Scientist: The target is acylphosphatase from Apilactobacillus: MKQTVKFIIKGKVQGVGFRWSTKNWADKINVKGYVQNLSDGSVKIVANIKDVNSFINGIKSLNNPFINIINIDYTLLNYKEYKTFSIKI

The starting nanobody, numbered sequentially along its chain, is: QVQLVESGGGLVQAGGSLRLSCAASGFTSSPIIEAWYRQAPGKEREWVAAILLAIDLPKYADSVKGRFTISRDNAKNTVYLQMNSLKPEDTAVYYCYVFKGPVYWGQGTQVTVSA

Structure prediction before any mutation:
Amino acid sequence: MKQTVKFIIKGKVQGVGFRWSTKNWADKINVKGYVQNLSDGSVKIVANIKDVNSFINGIKSLNNPFINIINIDYTLLNYKEYKTFSIKI
Amino acid sequence: QVQLVESGGGLVQAGGSLRLSCAASGFTSSPIIEAWYRQAPGKEREWVAAILLAIDLPKYADSVKGRFTISRDNAKNTVYLQMNSLKPEDTAVYYCYVFKGPVYWGQGTQVTVSA
Repeated sequence: MKQTVKFIIKGKVQGVGFRWSTKNWADKINVKGYVQNLSDGSVKIVANIKDVNSFINGIKSLNNPFINIINIDYTLLNYKEYKTFSIKI
Repeated sequence: QVQLVESGGGLVQAGGSLRLSCAASGFTSSPIIEAWYRQAPGKEREWVAAILLAIDLPKYADSVKGRFTISRDNAKNTVYLQMNSLKPEDTAVYYCYVFKGPVYWGQGTQVTVSA
């Protein structure tokens, strides 16, 4: 059963192509939701997913030399179905 | 349409130098990252050098630090890899890589370093 999950990604994750990498990957695996830079330098992802650990492993595999993930936290949200995966300003 | 055209590869003796060029065309806006990758026969493609364009920040794989320099000519929309003190283990096909969100690869240019 799909859930709506919020992820907070901390590290060197803004200005380094992380949101685009997330969108490209989410589109390939048909995951809906959004990714957004937060004012504190972290990145928020909200996604409709079945398996939190699998999604976390996928986020860690988004690799380029400028991305450095230090921490990933997640929280379950009330279910909301998303139709696309978008980059939110 | 986007094109990446590498040039500057060839045969060089160990200790020598080469400069690779990657001319980019067809982009409507600046990329996020430009990079060089290489692939030796029977090995996986590996990252060599990259530049984060927004802040002009280069990074290098440990195996090439101090020997290779990535740079860019914004007027020509061309990225360069200056390769000095070349070693036989640098022998590979070198690929230009552009990340704009979408990923674009060049066709590759062969570099062969003889002992």

All structures and binding outcomes here are computed, not measured.

The first candidate is F99->Y in the binder's CDR3, where phenylalanine rests against the target's G17, W20 and S21. Does it bind more tightly or more loosely?

Colleague: Far more loosely, by prediction, so the starting design remains the current lead. No reliable binding arrangement emerges. Tyrosine adds only a hydroxyl, which suggests little tolerance for extra size or polarity here.

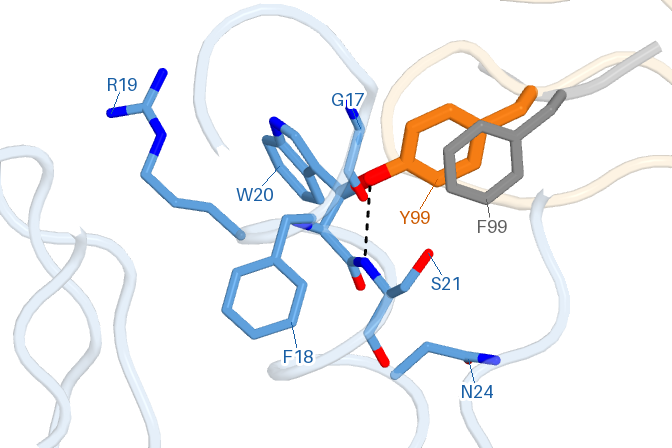
F99->Y beside target G17, W20 and S21, with the old side chain gray, the new one orange and target residues blue. Here and below, any dashes link polar atoms that lie close in one sampled model; the discussion ignores those that don't recur across predictions.

Scientist: K100->M replaces a CDR3 lysine that grazes target W20. What is the effect?

Colleague: Negligible, as modelled, so K100 stays. Methionine makes no consistent target contact, and the lysine's charge apparently matters little.

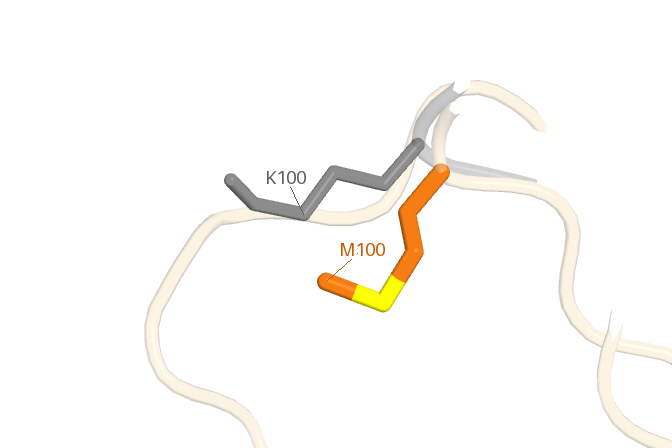
K100->M, with no target residue near enough to draw.

Scientist: I55->N changes a CDR2 isoleucine with no lasting target contact. How does the bound state respond?

Colleague: It is predicted to be stabilised, and this becomes the current lead. Asparagine also stays clear of the target, so contacts don't explain the gain. A polar residue may simply suit this loop position.

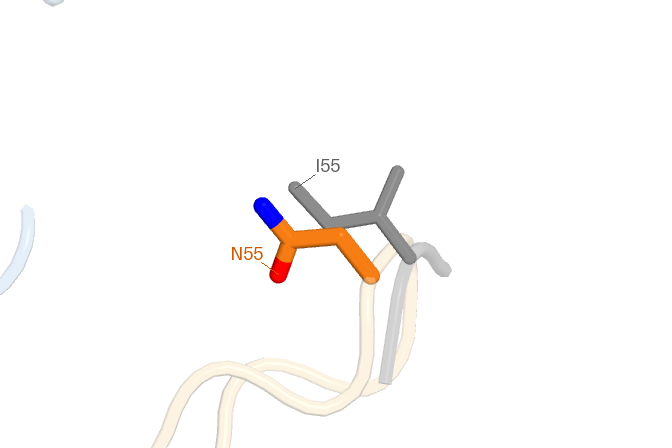
I55->N, with no target residue within drawing range.

Scientist: With N55 in place, what does F99->Y do to the binding, given the phenylalanine's contacts with target G17, W20 and S21?

Colleague: It sharply erodes predicted binding. Again the complex cannot be placed with confidence, so the CDR2 change does not seem to make the hydroxyl any more welcome.

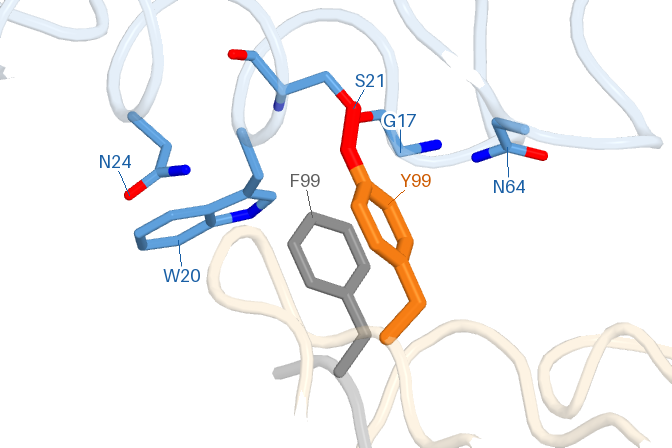
F99->Y with target G17, W20, S21, N24 and N64.

Scientist: P102->A replaces a CDR3 proline that brushes target W20. Tighter or looser?

Colleague: Much looser in the prediction, with no dependable docking. So light a contact hardly explains that. Proline restricts the backbone and may hold CDR3 in its binding shape.

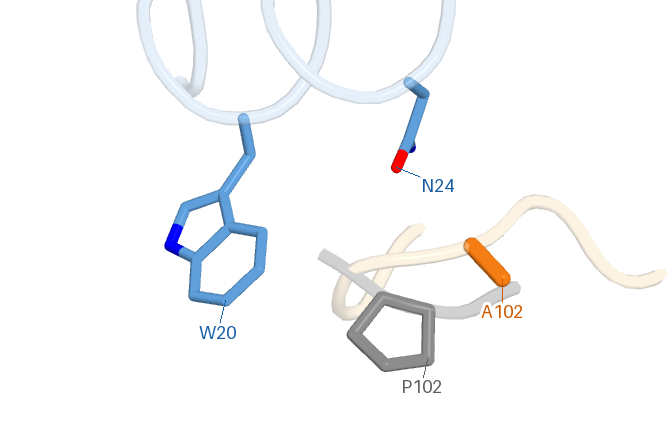
P102->A near target W20 and N24.

Scientist: L57->E alters a CDR2 leucine lying against target F66. Your verdict?

Colleague: Improvement, as computed, and it joins N55 in the current lead. Glutamate keeps the F66 contact and forms a salt bridge with K12 on a target strand. That charge pairing probably outweighs the loss of a hydrogen bond from binder K59 to the backbone of target P65.

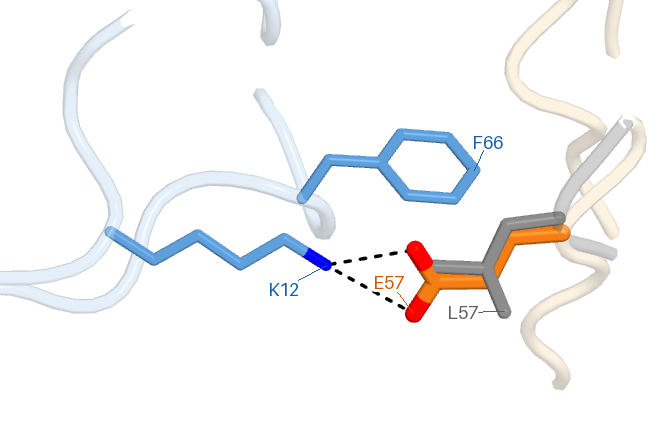
L57->E with target K12 and F66.

Scientist: In CDR3, the backbone of G101 hydrogen-bonds to target N24. How does G101->R affect the bound state?

Colleague: It is strongly destabilised in the model. Arginine lies against target W20, but the N24 bond disappears. A large side chain may keep the loop from approaching the target's helix as glycine does.

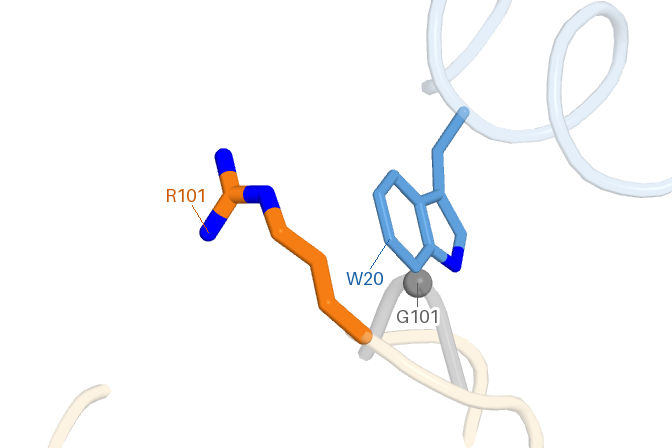
G101->R beside target W20.

Scientist: I32->V shortens a CDR1 residue that sits against target G17. Briefly, how does binding change?

Colleague: Predicted binding falls steeply. Valine only skims target V16 and G17. Since glycine offers no side chain, the binder probably needs isoleucine's extra carbon to reach that surface.

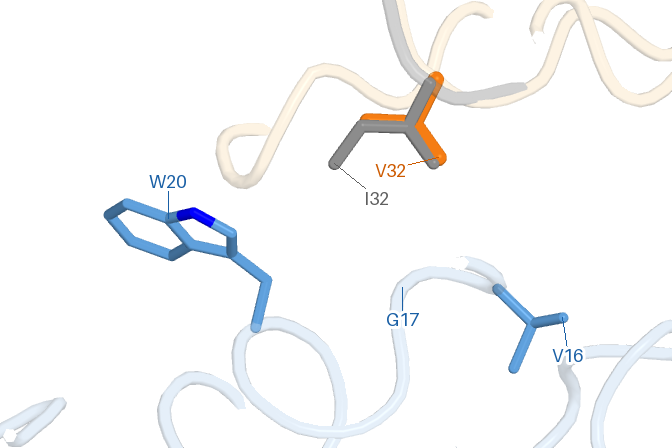
I32->V with target V16, G17 and W20.

Scientist: L52->V is in CDR2, where leucine nestles against target V16 and F66. Is the grip tighter or looser?

Colleague: It is expected to be far looser, and no trustworthy complex forms. Valine is shorter and branches nearer the backbone, so it probably cannot bridge those two hydrophobic residues.

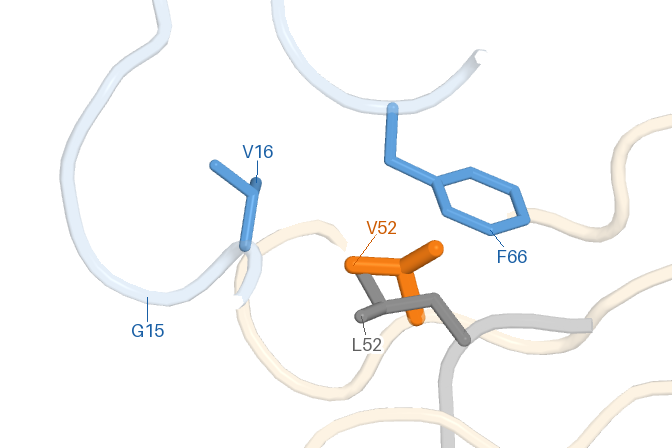
L52->V with target G15, V16 and F66.

Scientist: G101->Q replaces the glycine whose backbone bonds to target N24. A verdict on the result?

Colleague: Decline, and a large one by prediction. Yet glutamine hydrogen-bonds to N24, and both it and binder I32 contact target W20. The contacts don't account for the drop; perhaps the loop needs glycine's small size or backbone freedom.

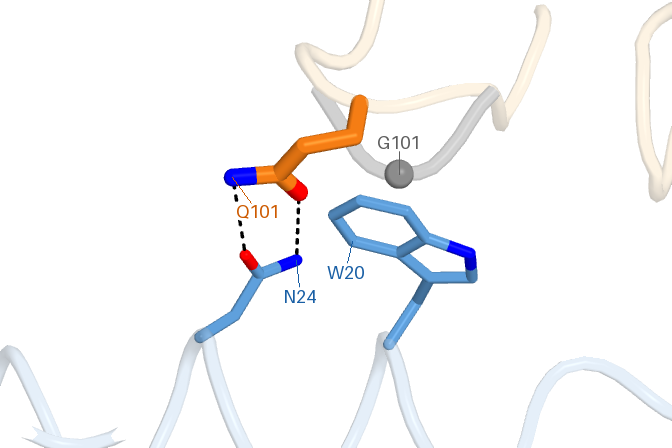
G101->Q beside target W20 and N24.

Scientist: F99->D puts an acid where the ring meets target G17, W20 and S21. What happens to the bound state?

Colleague: It is severely destabilised, as modelled, leaving no credible placement. Aspartate removes the aromatic surface and would bring a charge against the target's tryptophan, both probably costly.

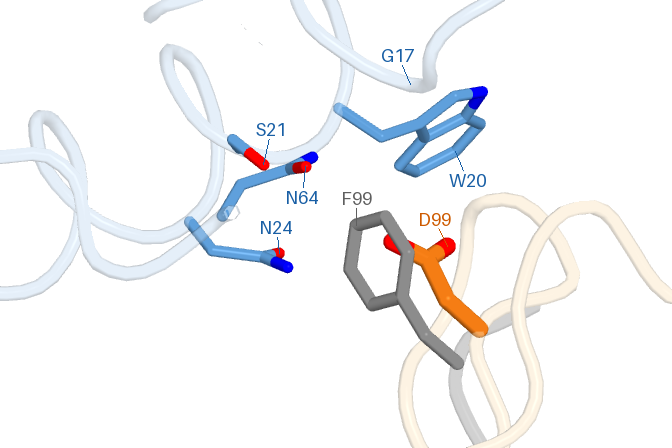
F99->D with target G17, W20, S21, N24 and N64.

Scientist: F99->W offers those same target residues a larger ring system. What does that do?

Colleague: It greatly weakens predicted binding, and the docking is again uncertain. Taken with tyrosine and aspartate, this suggests the site wants a nonpolar ring of phenylalanine's size, rather than just any aromatic.

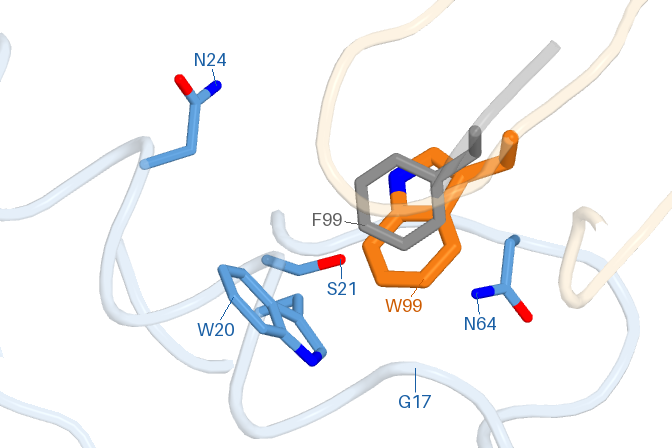
F99->W with target G17, W20, S21, N24 and N64.

Scientist: I51->F changes a CDR2 isoleucine at the very edge of target F66. More tightly bound, or less?

Colleague: Far less, the prediction says, with no well-defined complex. This position usually faces into a nanobody's core, so a bulky ring may disturb the neighbouring binder residues A50 and L52, which both meet F66.

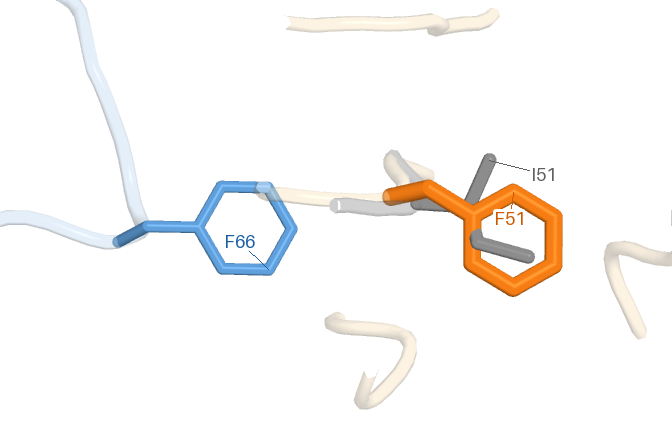
I51->F laid onto the earlier design's pose, with target F66.

Scientist: L53->V shortens a CDR2 leucine that has no regular contact with the target. In a word?

Colleague: Improvement, by prediction, so the current lead now carries N55, E57 and V53. Valine makes no regular contact either, leaving the gain unexplained, though an effect on loop shape is possible.

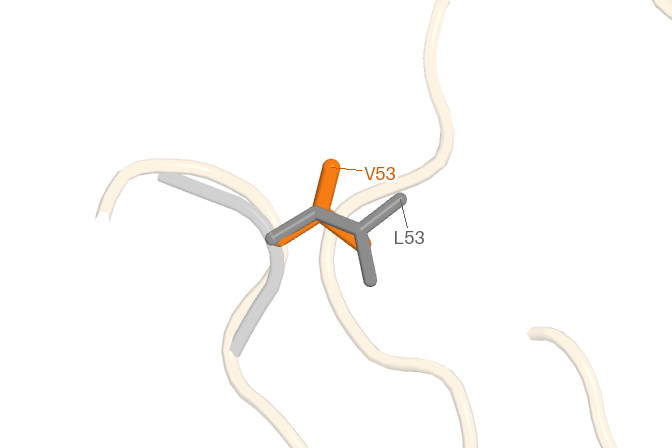
L53->V, with no target residue close enough to show.

Scientist: On that lead, G101->R again replaces the glycine bonded to target N24. How does the bound state fare?

Colleague: It is heavily destabilised in the model. Arginine again meets target W20 and loses the N24 bond. Binder framework residue Y37 gains a hydrogen bond to target N63, but this apparently cannot make up for losing glycine.

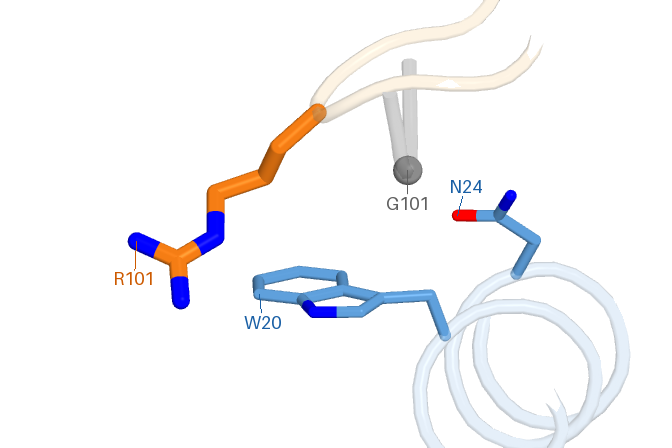
G101->R with target W20 and N24.

Scientist: P102->G replaces the proline lightly touching target W20. How does binding respond?

Colleague: It is predicted to erode badly, with no convincing arrangement of the pair. Both alanine and glycine free up the backbone, which supports the idea that proline's rigidity matters.

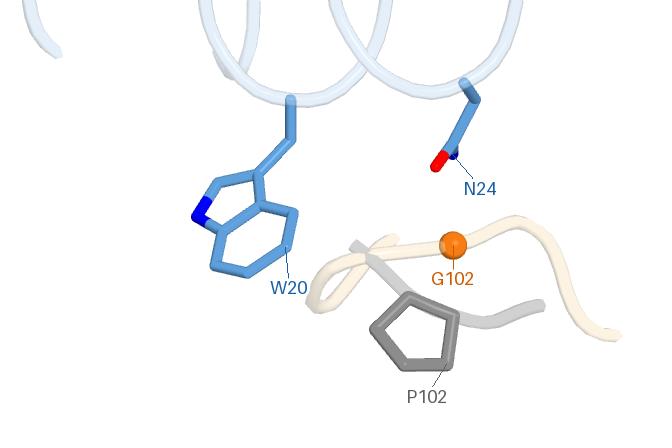
P102->G near target W20 and N24.

Scientist: Which design comes out best overall?

Colleague: The one combining L53->V, I55->N and L57->E, all in CDR2. It is predicted to bind far better than the start, with moderate confidence in its interface. Its sequence is: QVQLVESGGGLVQAGGSLRLSCAASGFTSSPIIEAWYRQAPGKEREWVAAILVANDEPKYADSVKGRFTISRDNAKNTVYLQMNSLKPEDTAVYYCYVFKGPVYWGQGTQVTVSA

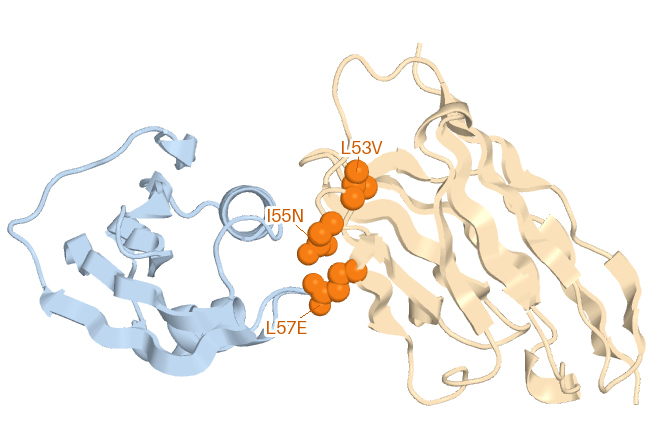
The final complex, with the target pale blue, the binder pale orange and side chains that differ from the start as orange spheres.

Scientist: So what does this target want from a binder?

Colleague: The predictions favor close, largely nonpolar contact in two areas. Around the target's P65 and F66 loop, binder I33, A50, L52, E57 and K59 meet F66, while W47 and K59 meet P65. Of these, the replacements support leucine at 52, which also reaches target V16, and glutamate at 57, which pairs with target K12.

Around target G17 and the helix carrying W20 and N24, they favor isoleucine at binder position 32, phenylalanine at 99 and glycine at 101, its backbone bonded to N24. Proline at 102 and isoleucine at 51 seem to give structural support. Away from the target, valine at 53 and asparagine at 55 are favored, for uncertain reasons.

They argue against shortening binder residues 32 or 52, adding bulk at 51 or 101, adding size or polarity at 99, and loosening the backbone at 102. New contacts alone, as position 101 shows, do not ensure better predicted binding.